Interviewer: What is the target, and where does the binder sit?

Designer: It is a GyrI-like domain-containing protein from Alphaproteobacteria. The site spans helices, strands and loops, mixing hydrophobic patches with acidic residues. The binder is a helical minibinder of 63 residues.

Interviewer: The target sequence is MRRVGRPTFATGNDFVKYDIKVQEHAARPALVIKGKIKIEQAGDAIGGNIGAVGGYLEKAGVPPAGAPFTRTYQFADGVLDCESGFPLAQPVKSQGKFVATELPKATVATTVHVGDQASSEKAYEALHAWMAANGKQPAGAPWEVYVADDRMEIYFPIR

The starting binder is MKEFKMSKAFIKAIKKNLSEGNALGIAFFYLLEKYDDPEEAKKEYKKLVKKFKKKKKKKKKKK

How are the trials judged?

Designer: Every structure and change in binding comes from computer prediction, with nothing measured experimentally. Each trial mutates the binder and is compared with the reference, the best design so far.

Interviewer: Trial 1 makes M6L, F10W and L48M. What happens?

Designer: The set is predicted to diminish binding. L6 keeps methionine's contacts in the binder's opening loop, but W10 in helix 1 loses the target's Y146, and M48 in helix 3 loses the target's I39. Either loss could matter.

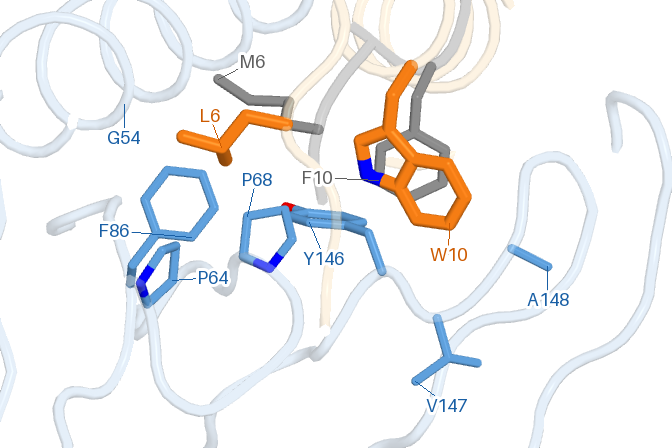
F10W and M6L near target P68, F86 and Y146, with old side chains gray, new ones orange and target residues blue. The close-ups each come from a single predicted structure, whose polar contacts are dashed; only those that persist from model to model count as bonds in the text.

Interviewer: Trial 2 tries N17Y, L18M and N22L.

Designer: Predicted affinity is about the same, so the reference stays. Y17 retains the hydrogen bond to the backbone of target D149 and adds contact with Q117. M18 and L22 both reach target Y146, yet the extra contact brings no clear gain.

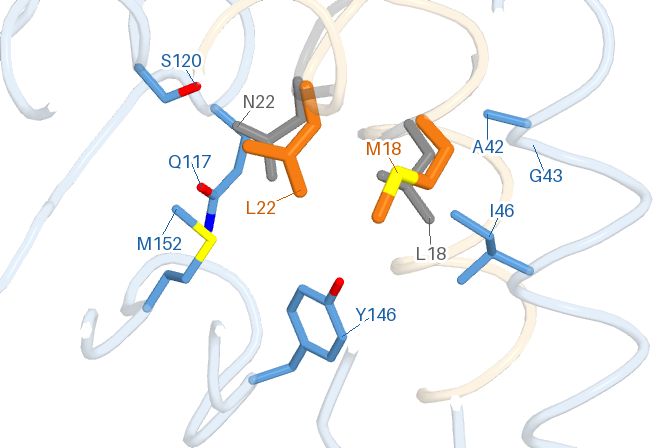
N22L and L18M with target I46, Q117, Y146 and M152.

Interviewer: What about F4H, I26L and Y45H in trial 3?

Designer: This is expected to be a much weaker binder. H4 gives up the target patch around P68 and F86, and L26 in helix 2 no longer reaches target P142. H45 still touches target E121, though with a smaller, more polar ring. The individual effects can't be separated here.

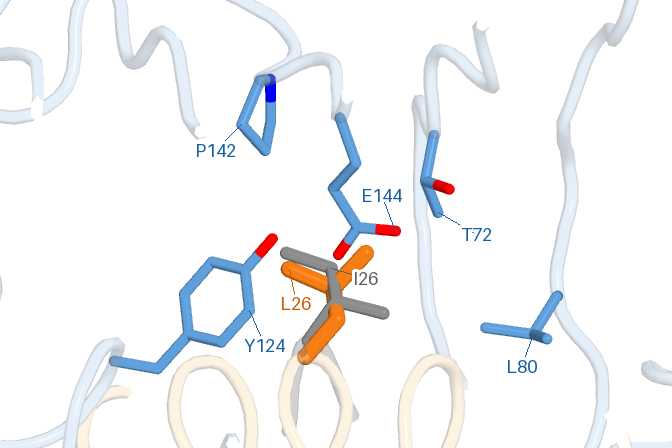
I26L beside target T72, Y124 and P142.

Interviewer: Trial 4 brings A23V, G25F and Y30D, all in helix 2.

Designer: Predicted affinity is far lower. Y30 lies along the target strand from T72 to F75 and hydrogen-bonds to its backbone, whereas the short, charged aspartate makes no lasting contact. V23 adds target A42 and F25 settles against Y124 and E144, but these gains apparently cannot compensate, and the added bulk may itself be costly.

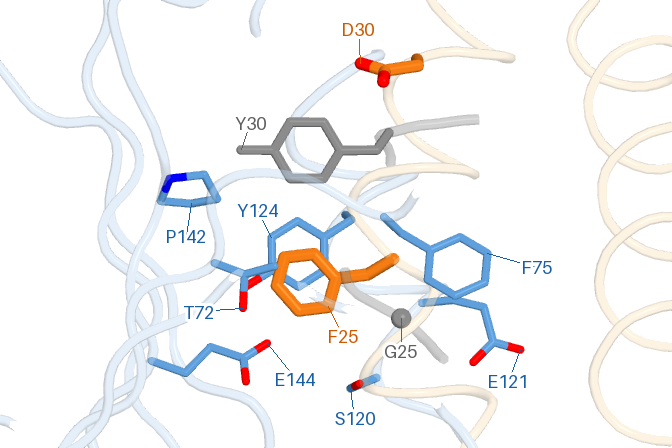
Y30D and G25F with target T72, F75, Y124 and E144.

Interviewer: And K2E, L24F and E33F in trial 5?

Designer: They are predicted to diminish binding. Position 2 only grazes the target either way, and F24 meets target I39 as leucine does. F33 trades a hydrogen bond with target H128 for nonpolar contact extending to M131, P138 and F156. Meanwhile, binder I14 and A23 lose hydrophobic contacts, perhaps offsetting that gain.

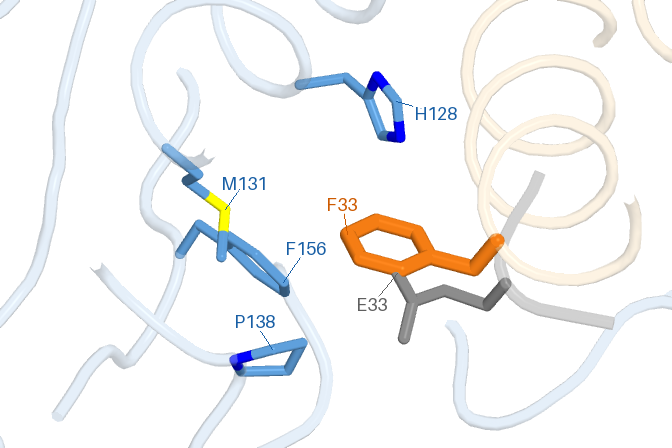
E33F near target H128, M131, P138 and F156.

Interviewer: Trial 6 combines A27M, Y45M and K55A.

Designer: A much weaker binder is expected. M27 still touches target F75 and M45 still touches E121, while A55 loses the salt bridge to target E40. Crowding at 27 or losing the ring at 45 might contribute, but the contacts don't explain so large a drop.

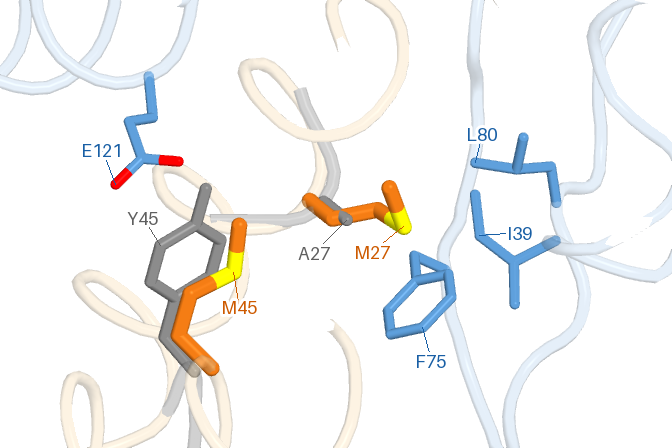
A27M and Y45M with target I39, F75, L80 and E121.

Interviewer: How do G21T, N22V and F29M fare in trial 7?

Designer: Predicted affinity is lower. T21 gains a backbone hydrogen bond to target S120, while V22 loses one. In helix 2, F29 fills a target pocket lined by Y124, H128, M131, P138 and F156. Methionine picks up P142 but leaves H128, M131 and P138, suggesting a poorer fit than the flat ring.

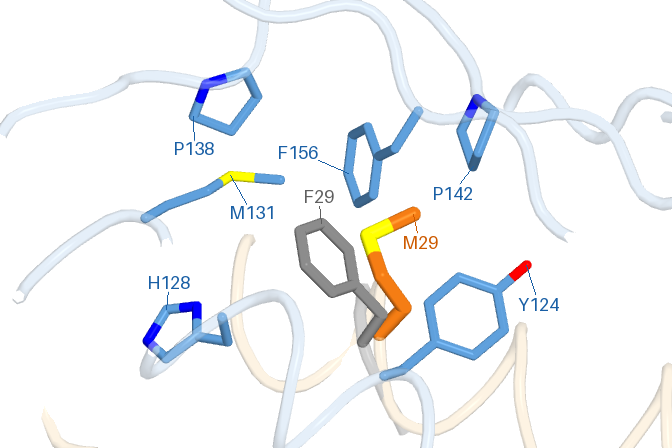
F29M among target Y124, H128, M131, P138, P142 and F156.

Interviewer: Trial 8 uses F4H, F10Y and Y30F.

Designer: Predicted binding is essentially unchanged. F30 keeps the strand contacts without tyrosine's hydrogen bonds, so the ring seems more important than the hydroxyl. Y10 stays against target P68, trading its other contacts for a hydrogen bond to the Y146 backbone. H4 again disengages, which suggests that I26L or Y45H lies behind trial 3's drop.

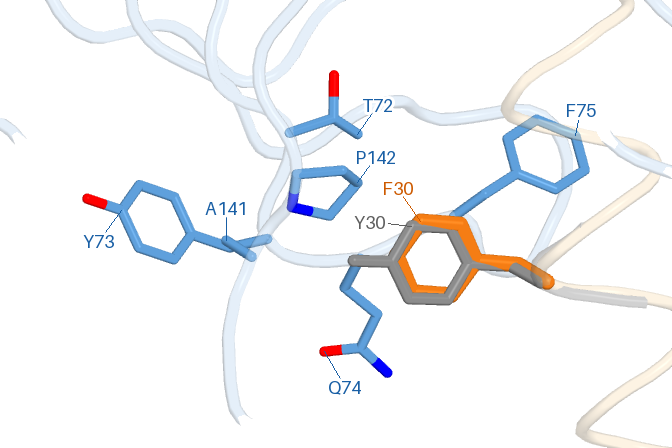
Y30F alongside target T72, Y73, Q74 and F75.

Interviewer: Trial 9 has E20Y, F29V and L32N.

Designer: These are predicted to diminish binding sharply. Y20 merely brushes target Q117, and N32 puts a polar group against target H128 in place of leucine. V29 retains only Y124 and F156 in the target pocket, so underfilling is a plausible cause.

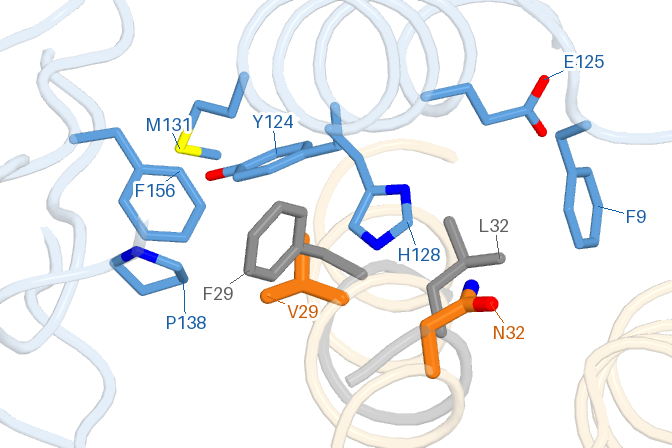
F29V and L32N near target Y124, H128, M131 and F156.

Interviewer: What do K2A, N17R and L18M do in trial 10?

Designer: They are predicted to boost binding, and this design becomes the reference. A2 remains peripheral. R17 keeps the hydrogen bond to the target's D149 backbone, adds another to the A148 backbone and touches Y146. Its positive charge may suit that acidic loop. M18 also reaches target Y146, and binder N22 gains a hydrogen bond to target E144. Since L18M also appears in the neutral trial 2, it may not suffice alone.

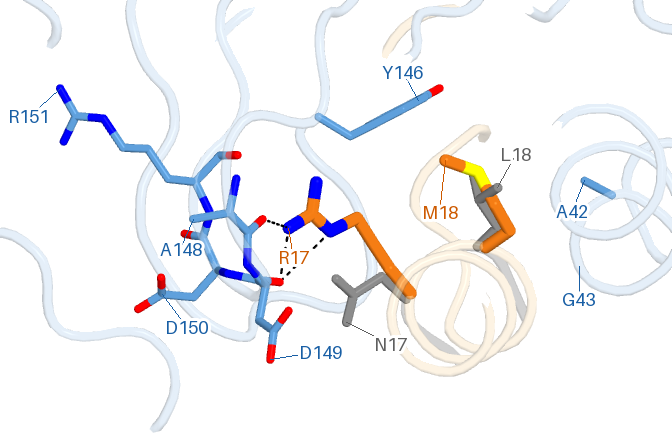
L18M and N17R with target A42, G43, Y146, A148 and D149.

Interviewer: Trial 11 introduces G21M, F29W and L48F.

Designer: Predicted affinity falls far below the new reference. M21 gains contacts around target A118, and W29 adds L127 to the pocket contacts. However, F48 loses target I39, as does binder F52, and binder E33 loses its hydrogen bond to target H128. The larger side chains may be displacing their neighbors.

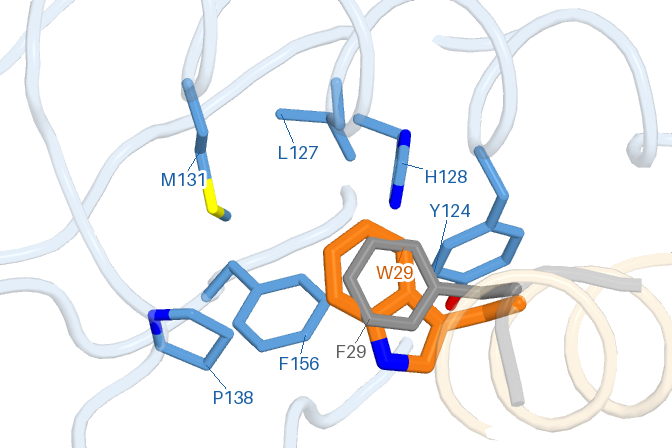
F29W among target Y124, L127, H128, M131, P138 and F156.

Interviewer: And trial 12, with F10P, Y45V and K55R?

Designer: The result is expected to be a far weaker binder. R55 preserves the salt bridge to target E40, but P10 abandons target P68, Y146 and A148, and V45 loses E121. Proline also lacks the backbone NH that helices use for hydrogen bonding, so it may distort helix 1.

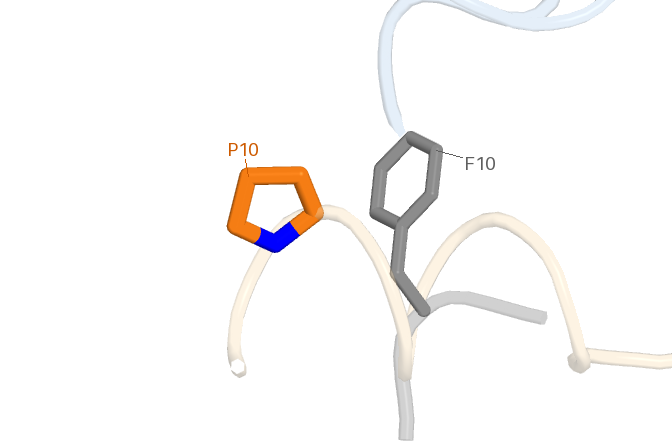
F10P with the old binder overlaid on the new pose, and no target residue near enough to draw.

Interviewer: Trial 13 tests E20K, L24Q and L48R.

Designer: Predicted affinity is lower, and the binder shifts on the target. K20 makes no lasting contact, while Q24 extends from target I39 to A42 and L80. R48 keeps target F75 but loses I39, like methionine and phenylalanine before it. Polar groups probably suit this hydrophobic patch poorly.

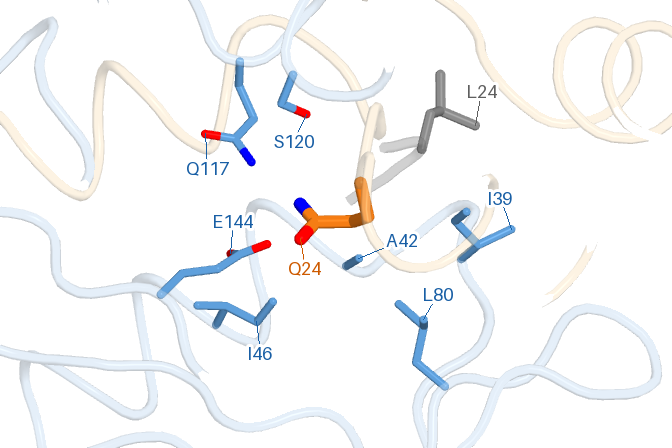
L24Q near target I39, A42, I46 and L80.

Interviewer: What follows from E3A, F4N and I11M in trial 14?

Designer: Predicted affinity holds about level, and the reference stays. A3 leaves target P63, N4 leaves the patch around P68 and F86, and M11 keeps I50 but loses G51. Binder K5 gains a hydrogen bond to the target's V147 backbone. Again, the F4 contacts look dispensable.

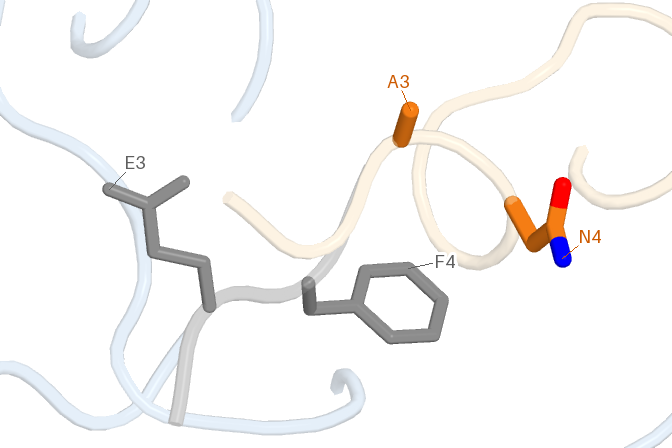
F4N and E3A with the old binder overlaid on the new pose, and no target residue within drawing range.

Interviewer: Trial 15 makes I11H, K55A and K59R.

Designer: This is expected to be a stronger binder, and it becomes the reference. H11 leaves target I50 but hydrogen-bonds to the backbone of G47, where glycine leaves the helix accessible. Binder M6 now covers I50. In helix 3, A55 loses the salt bridge to target E40, and R59 swaps lysine's salt bridge with D44 for a hydrogen bond to the E40 backbone. The new bonds may help, though neither is tested alone.

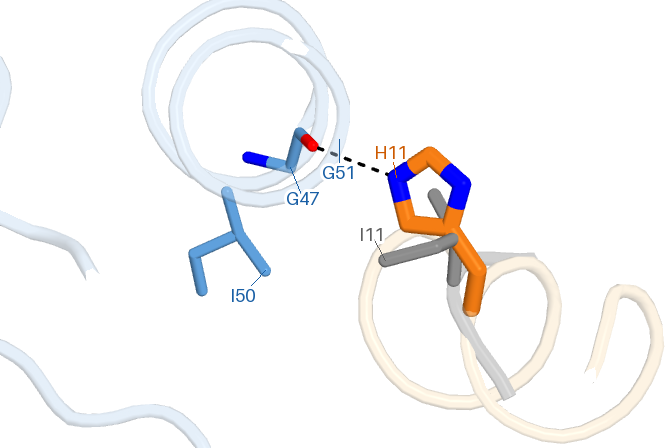
I11H beside target G47, I50 and G51.

Interviewer: How about N22A, A23F and F28Y in trial 16?

Designer: Together they are predicted to diminish binding. A22 keeps its backbone hydrogen bond to target S120 but loses the bond to E144. F23 spreads from target I39 to I46 and L80, and Y28 adds a hydrogen bond to target E125. Binder H11, however, loses its bond to target G47, so the bulk at 23 may be nudging helix 1.

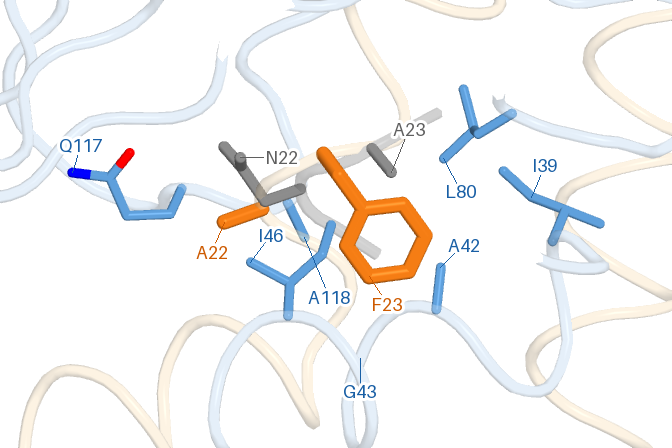
A23F and N22A with target I39, A42, I46, L80 and Q117.

Interviewer: Trial 17 combines E3N, H11R and N22A.

Designer: Predicted affinity is much lower. N3 leaves target P63, a loss tolerated in trial 14. R11 forms a salt bridge with target E58 but gives up G47 and G51, and A22 again cannot bond to E144. Losing these hydrogen bonds plausibly outweighs the new charge pair.

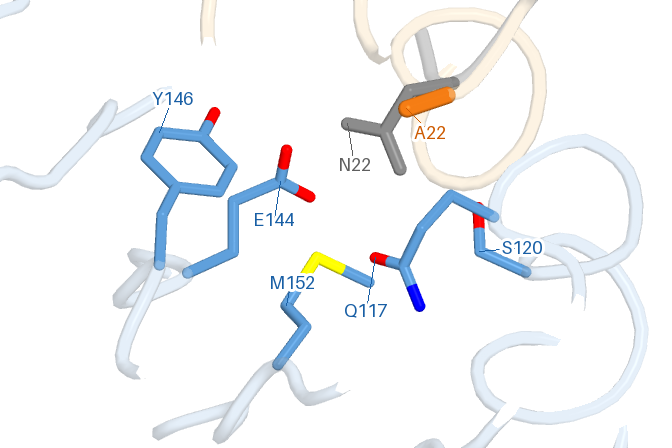
N22A near target Q117, S120, E144 and Y146.

Interviewer: Which design comes out best overall?

Designer: The one from trial 15, carrying K2A, I11H, N17R, L18M, K55A and K59R. Its predicted affinity is higher than the starting binder's, and its interface is modelled with confidence.

Its sequence is MAEFKMSKAFHKAIKKRMSEGNALGIAFFYLLEKYDDPEEAKKEYKKLVKKFKKAKKKRKKKK

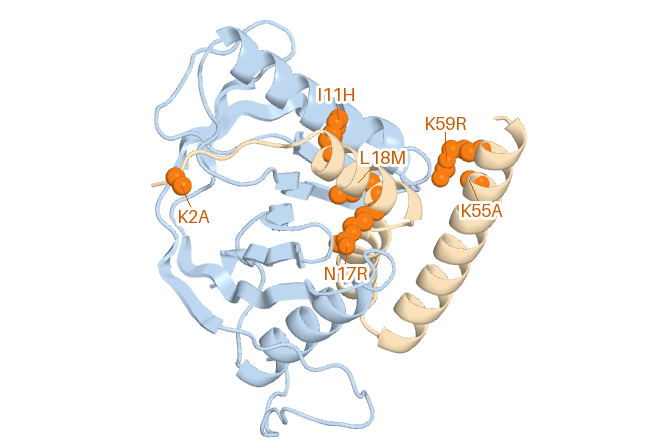
The whole final complex, with the target pale blue, the binder pale orange and side chains that differ from the start as orange spheres.

Interviewer: So what does this target want from a binder?

Designer: With the caution that mutations come in groups, the predictions favor a core of well-fitted hydrophobic side chains. Helix 2 does best with F29 in the target's Y124 pocket, tyrosine or phenylalanine at 30 along the T72 strand, and I26 reaching P142. Helix 1 suits phenylalanine or tyrosine at 10 against target P68. Helix 3 suits L48 across target I39 and F75, and Y45 against E121.

Around that core, they favor hydrogen bonds to the target backbone, from H11 to G47, R17 to D149 and R59 to E40. M18 against target Y146 and N22 bonded to E144 accompany these. Binder positions 3 and 4 look tolerant, and the salt bridge at 55 appears expendable.

The predictions argue against resizing F29, replacing Y45 or L48, and placing proline at 10, aspartate at 30 or alanine at 22. Extra bulk in helix 2 often adds contacts without raising predicted affinity.